# Designing a minibinder against a PGDYG protein

The surface that the binder covered on the PGDYG protein of Roseateles asaccharophilus was built from strands, loops and short stretches of helix, and it mixed charged groups with nonpolar side chains. The binder was a 70-residue minibinder with four helices.

Target sequence: MSGPPVPLRFRARAEAGFVLSPAQYPALRRVRKRPVEVMVEPVLRPLQLQTPEGPLQLLPGDVILDDGDGRRWGMSRAQLMRRYDCLDPSGQRWRSRPLQAQALQPAQAFEVQLFLHQSALLQGQPDDWLLDYGDGSLGVVAGDVFALSYEILEESV

Starting binder: MREEVLAKAREYRSGLPPDERTARLFSRLSEKIRSAKSEEKLEEVAEVLEIWIDKDPDPSYLRALIAYLE

This is the structural model for those sequences.
């Protein structure tokens, strides 16, 4: 290896489909983000919700989510409907939709290029996971976040 | 332009549960958006946010946008 080493780099695509081939990457795993159940409260009057980055303004029609573990956050009802399924007729209990992906832990530093024309690079550390969502996009999930939030499905890719 | 990009970033952030790591990433992204000198980069950040705002949000995209604006 001469000069500075070329970093390991993966490239997102503009077209739908998996970017990574199991033939090229036999260590690919199928993974699923663990669903999260939340309780949902409607916002009836303008209010500010305290968050770690400061107050968040919520308007009537927005919702507050509560994970039962002391975390509360807000979003529009449209966002709730896009990301969660309602579990009961009262509209209070919701579950995040499961996300399946293929994933690879490269065990070395790596980069992910997000754009075809201009590089926006995700940086991956050796313990991080590269996720391939099957729509051309790629993501990097920190190793500790992956351990908490994702499960590896037992079947081969 | 900056205010529109900040609004899109806030909408993306609202899809993520609050924790200290995510809050730090959002605050840092907000700083980079406010200080960015390139209108082209801000437009590209807005396009990325628009494409991914409806996906299952992940903090890694905040890191990527921060790095892009650095």
């Amino acid at each position: 290896m001469s000069g500075p080493p070329v970093p390991l780099r993966f490239r997102a695509r503009a077209e739908a489909g998996f970017v990574l081939s199991p033939a090229q990457y036999p260590a690919l795993r199928r993974v699923r983000k663990r669903p999260v159940e939340v309780m949902v409260e409607p916002v009836l009057r303008p209010l500010q919700l305290q968050t770690p980055e400061g107050p968040l303004q919520l308007l009537p029609g927005d919702v507050i989510l509560d994970d039962g573990d002391g975390r509360r956050w807000g979003m529009s009802r449209a966002q709730l409907m896009r990301r969660y399924d309602c579990l009961d007729p009262s509209g209070q209990r919701w579950r995040s939709r499961p996300l399946q992906a293929q994933a690879l832990q490269p065990a070395q530093a790596f980069e992910v290029q997000l754009f075809l024309h201009q590089s926006a690079l995700l940086q991956g550390q050796p313990d991080d996971w590269l996720l391939d969502y099957g729509d051309g996009s790629l993501g990097v999930v920190a190793g500790d976040v992956f351990a908490l939030s994702y499960e590896i499905l037992e079947e081969s890719v | 332009m900056r205010e529109e990009v900040l609004a899109k970033a806030r909408e993306y952030r609202s899809g993520l549960p609050p924790d200290e790591r995510t809050a730090r990433l959002f605050s840092r992204l907000s700083e980079k958006i406010r200080s960015a000198k390139s209108e082209e980069k801000l437009e590209e950040v807005a396009e990325v946010l628009e494409i991914w705002i409806d996906k299952d949000p992940d903090p890694s995209y905040l890191r990527a946008l921060i790095a892009y604006l650095e």

At the start, the binder's first two helices and the loop between them lay near target E53, W73 and Q79. The loop after helix 3 faced target R82, R83 and D135, while helices 3 and 4 covered the stretch from target L114 to L122.

All structures and binding outcomes described here were computed, and none was measured. Each round altered the parent, meaning the best design so far, and was compared with it.

## Round 1: W52Y + Y68L

W52Y + Y68L made predicted binding stronger, and the design became the parent. In helix 3, W52 had rested against target L114. Y52 instead met target Y133 and hydrogen-bonded to the backbone of L138. In helix 4, L68 kept the contact with target A120 but gave up S119. A tyrosine hydroxyl can anchor a ring to exposed backbone, which may explain the gain, though neither change was tested alone.

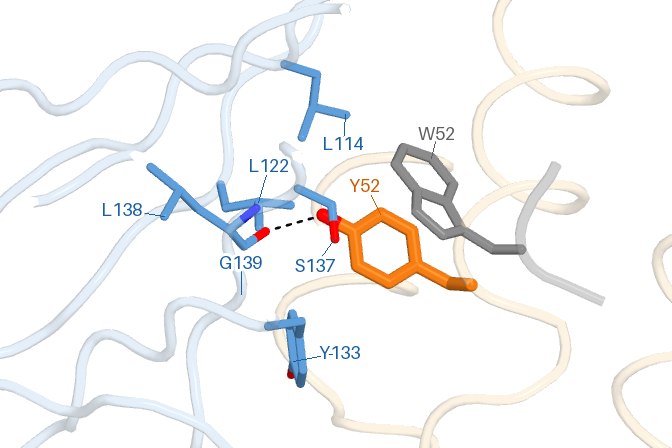
W52Y, with the old side chain in gray, the new one in orange, and target residues including L114, Y133 and L138 in blue. Each close-up shows one of several predicted models, with close polar atoms joined by dashes; the text follows the consensus of the predictions, so the two can differ.

## Round 2: L16S + I53R

With L16S + I53R, predicted binding strengthened, and both changes were kept. Loop residue 16 only grazed the target before and after. At the end of helix 3, I53 had brushed target R83, whereas R53 lay against R82. Arginines can stack despite their shared positive charge, and the neighboring binder D54 may have eased the repulsion. Binder E11, Y52 and D54 also gained contacts, so the source of the benefit was unclear.

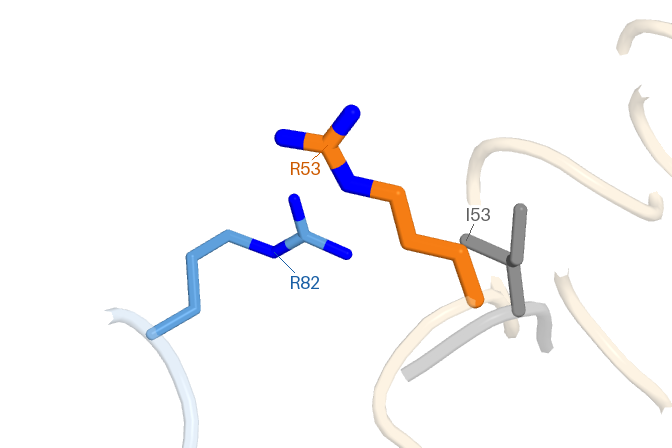
I53R beside target R82.

## Round 3: F26L + Y52F

F26L + Y52F left predicted binding far weaker, so the parent stood. In helix 2, L26 made fuller contact with target E53 than F26 had. F52, lacking a hydroxyl, lost the hydrogen bond to the target L138 backbone and lay against L114 and G139 instead. That lost anchor was a plausible cause, but the change at 26 and shifts around the binder's first loop could also have contributed.

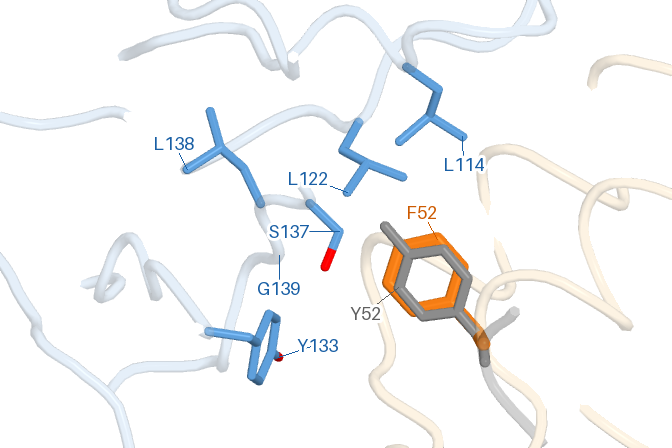
Y52F with target L114, S137, L138 and G139.

## Round 4: D54Y

Predicted binding was weaker with D54Y, which was discarded. In the loop after helix 3, D54 had touched target R82 and R83 and formed a salt bridge with R82. Tyrosine still touched both and hydrogen-bonded to R82, but the salt bridge was gone, as was binder R53's contact with R82. This single change suggested that the arginine-rich patch favored a negative charge over a neutral polar ring.

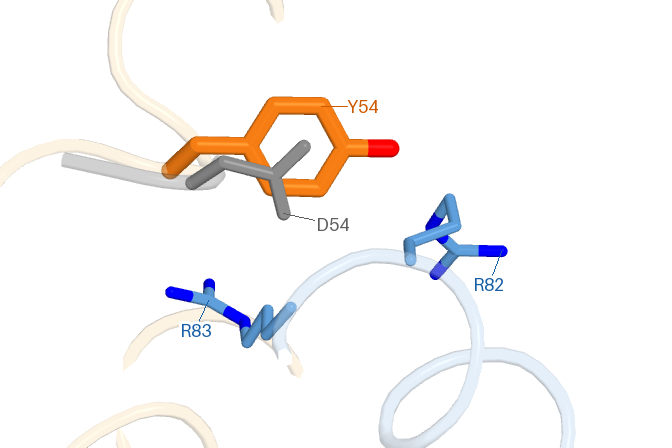
D54Y next to target R82 and R83.

## Round 5: E44S

E44S left predicted binding about the same and was not kept. Both side chains at this helix 3 position touched target H117, so glutamate's length and charge appeared to add little there.

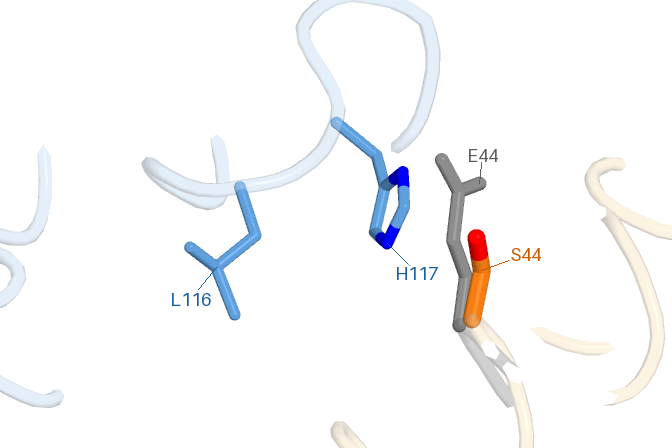
E44S near target L116 and H117.

## Round 6: E47K

The charge reversal E47K made no real difference to predicted binding, and the parent stayed. In helix 3, E47 had only skimmed target L116, while K47 lay against F115. Neither formed a salt bridge with the target, which may be why the sign of the charge mattered so little.

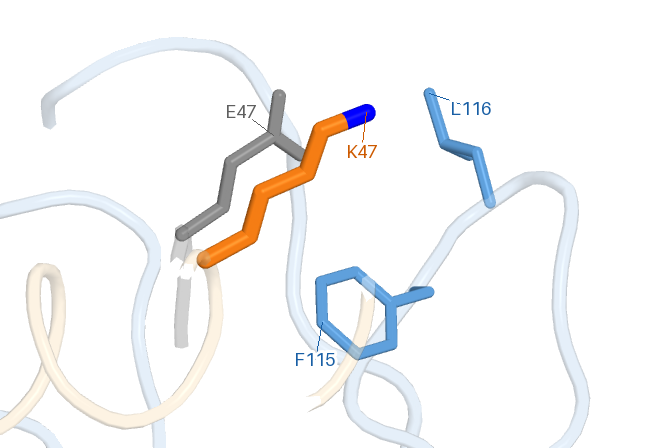
E47K with target F115 and L116.

## Round 7: G15A + S16N

After G15A + S16N, predicted binding was essentially unchanged, and neither was retained. At the end of helix 1, A15 kept glycine's backbone hydrogen bond to target R83 and added contact with M75. N16 also hydrogen-bonded to R83, which serine had hardly reached. However, binder E11 lost its salt bridge to target R82, and binder S14 its hydrogen bond to Q79. Gains and losses may have canceled.

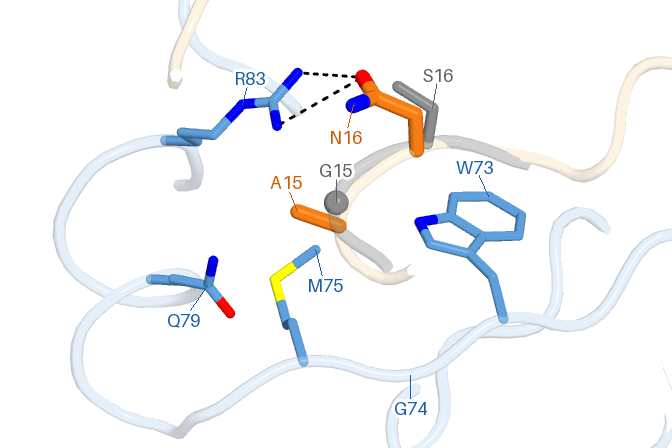
G15A + S16N among target W73, M75, Q79 and R83.

## Round 8: E47Q

E47Q gave about the same predicted binding and was set aside. Glutamine made closer contact with target L116, while binder Y52 lost its packing against L138. Negative, positive and neutral side chains had now fared alike at 47, suggesting a tolerant position.

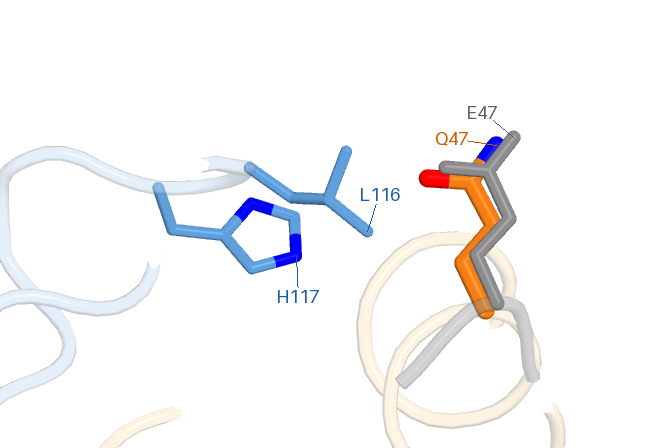
E47Q beside target L116 and H117.

## Round 9: F26M + E44H

F26M + E44H weakened predicted binding and was dropped. M26 settled against target E53, but H44 lost the contact with H117 and found no lasting replacement. Binder P18 also slipped from target P52 and R71. Both replacements of F26 had increased contact with E53 in designs that fared worse. The ring might have supported the binder's own fold, although neither round isolated it.

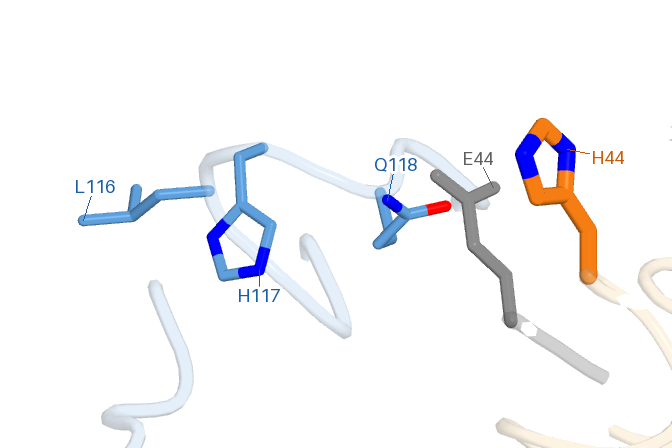
E44H near target L116, H117 and Q118.

## Round 10: S27R + K55H

Weaker predicted binding followed S27R + K55H, leaving the parent in place. In helix 2, S27 had scarcely reached target E53. R27 lay against it and hydrogen-bonded to the P52 backbone. In the loop after helix 3, K55 had touched target Y133, formed a salt bridge with D135 and hydrogen-bonded to S137. Histidine, shorter and mostly uncharged, kept only the Y133 contact. Those polar losses may have outweighed anything R27 added.

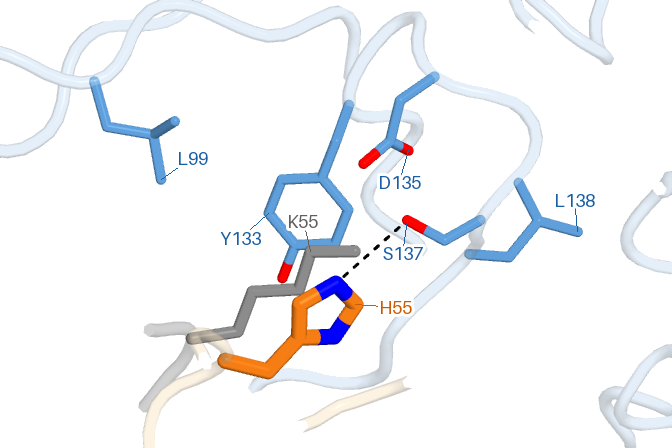
K55H with target Y133, D135 and S137.

## Round 11: P17I

Predicted binding held roughly level with P17I, which was not adopted. In the first loop, isoleucine covered target R71 and W73 as proline had, although binder P18 lost contact with R71. A nonpolar surface seemed sufficient at 17, even without proline's rigidity.

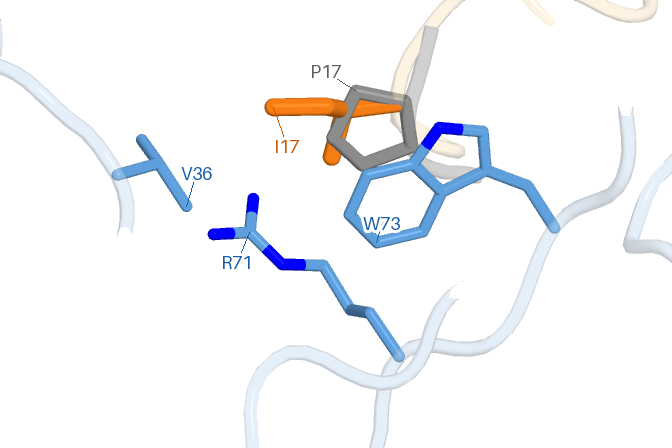
P17I against target R71 and W73.

## Round 12: P18V + K55R

The pair P18V + K55R gave weaker predicted binding and went no further. P18 had nestled among target P52, R71, R72 and W73, whereas valine only brushed R71. R55 preserved lysine's interactions with target Y133, D135 and S137. The contacts therefore pointed to the loss of proline, whose compact ring probably fitted this site and shaped the loop, but a cost from R55 could not be excluded.

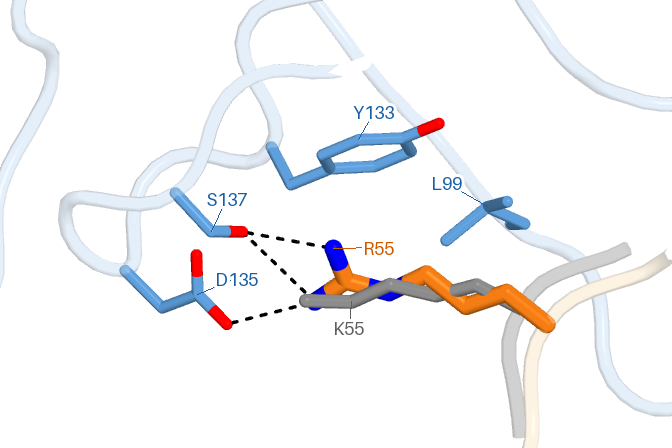
K55R with target Y133, D135 and S137.

## Round 13: A23F + V48I

A23F + V48I had no appreciable effect on predicted binding, so the parent remained. Residue 23 in helix 2 still touched target P52 and E53, and residue 48 in helix 3 still touched L114. The larger side chains apparently fitted without reaching new partners.

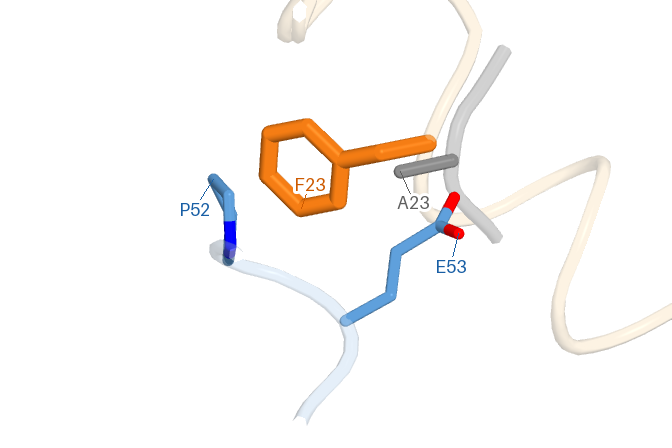
A23F beside target P52 and E53.

## Round 14: S14Q + R21I

For S14Q + R21I, predicted binding was weaker, and both changes were abandoned. In helix 1, S14 had touched target L56 and hydrogen-bonded to Q79. The longer glutamine made only glancing contacts, perhaps because the site suited a short polar group. In the first loop, R21 had rested against target V145, while isoleucine held no persistent contact. Either loss could have been responsible.

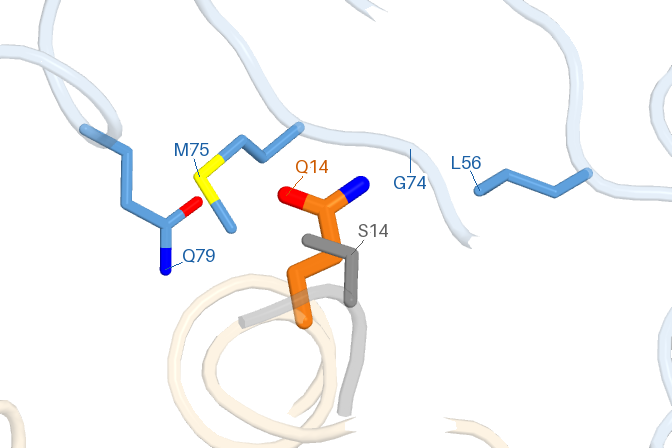
S14Q among target L56, G74, M75 and Q79.

## Round 15: Y61L

Y61L strengthened predicted binding and supplied the new parent. Both side chains at this helix 4 position touched target L122, so the local contacts did not explain the gain. Across the interface, binder S14 traded target L56 and Q79 for hydrogen bonds with W73 and G74 and contact with M75. The smaller leucine may have let the whole binder sit differently.

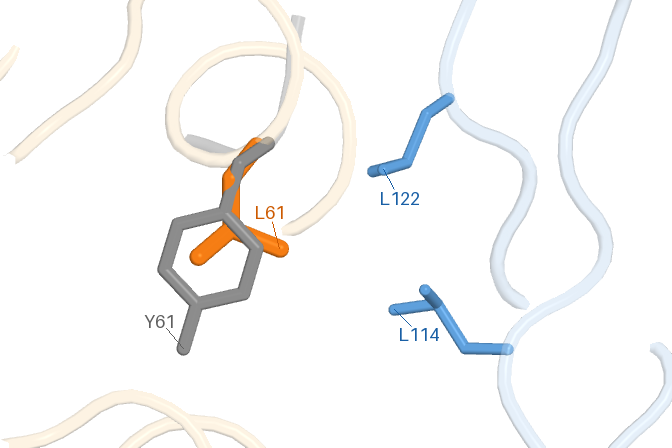
Y61L near target L114 and L122.

## Round 16: R10E + S60V

Predicted binding became far weaker with R10E + S60V, and the parent was retained. Residue 10 in helix 1 touched target L56 with either charge. In helix 4, V60 added target Q123 and V140 to serine's contact with L122, but binder L61 lost L122 and binder A23 lost P52. The branched valine may have crowded the site, or the charge reversal may have disturbed the binder.

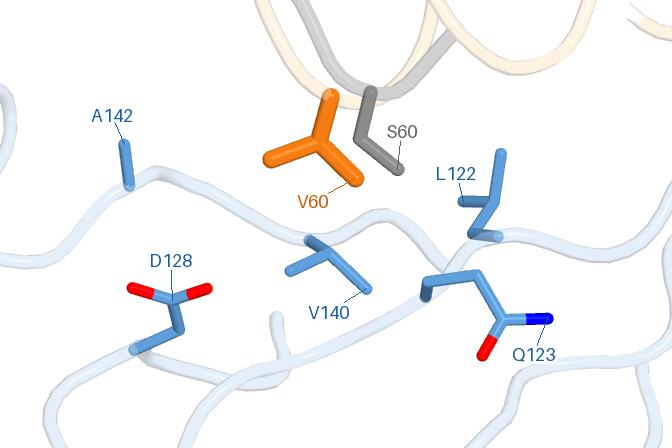
S60V with target L122, Q123 and V140.

## Round 17: S60A + L68Y

S60A + L68Y produced stronger predicted binding, and both were carried forward. A60 touched target V140 as well as L122, offering a nonpolar surface without valine's bulk. Y68, the starting residue restored, extended beyond target A120 to L116 and Q118. Binder D58 also gained a hydrogen bond to the V140 backbone, and binder L61 met L114. Helix 4 seemed better seated, though the credit could not be divided.

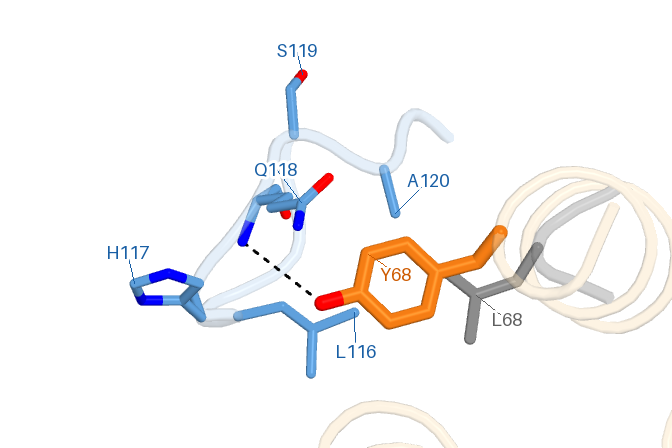
L68Y beside target L116, Q118 and A120.

## What this target wants from a binder

The round 17 design was the best overall, with far stronger predicted binding than the start and a confidently modelled interface. Its net changes were L16S + W52Y + I53R + S60A + Y61L.

Final binder: MREEVLAKAREYRSGSPPDERTARLFSRLSEKIRSAKSEEKLEEVAEVLEIYRDKDPDPALLRALIAYLE

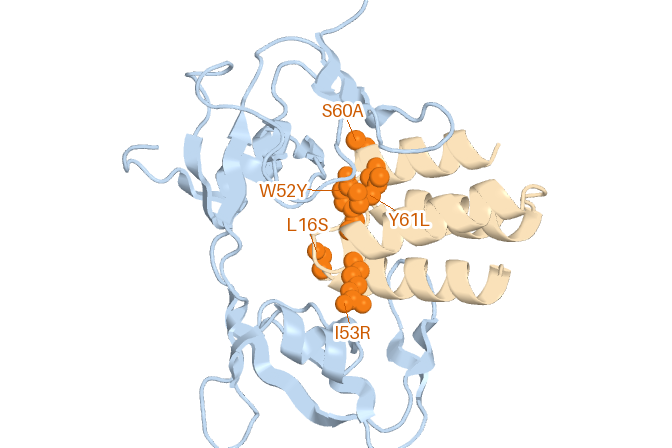
The final complex, with the target in pale blue, the binder in pale orange, and side chains that differ from the start as orange spheres.

The predictions favored a polar center: binder Y52 with its hydroxyl at the target L138 backbone, an acid at 54 facing target R82, and a positive side chain at 55 reaching target D135 and S137. Binder R53 accompanied a gain, while binder E11, R13, R21 and D56 supplied further salt bridges.

On one flank, they favored a small polar residue at binder 14, near target G74, and proline at 18 against target P52 and W73. On the other, they favored compact nonpolar residues, A60 and L61, over target L122, V140 and L114, with Y68 near L116. Binder positions 17, 23, 47 and 48 tolerated the substitutions tried, and 44 accepted serine.

The clearest thing to avoid, by these predictions, was replacing the acid at 54 with a neutral ring. Paired changes also cautioned against removing the hydroxyl at 52 or the charge at 55, replacing P18, R21 or F26, enlarging residue 14, and combining an acid at 10 with valine at 60.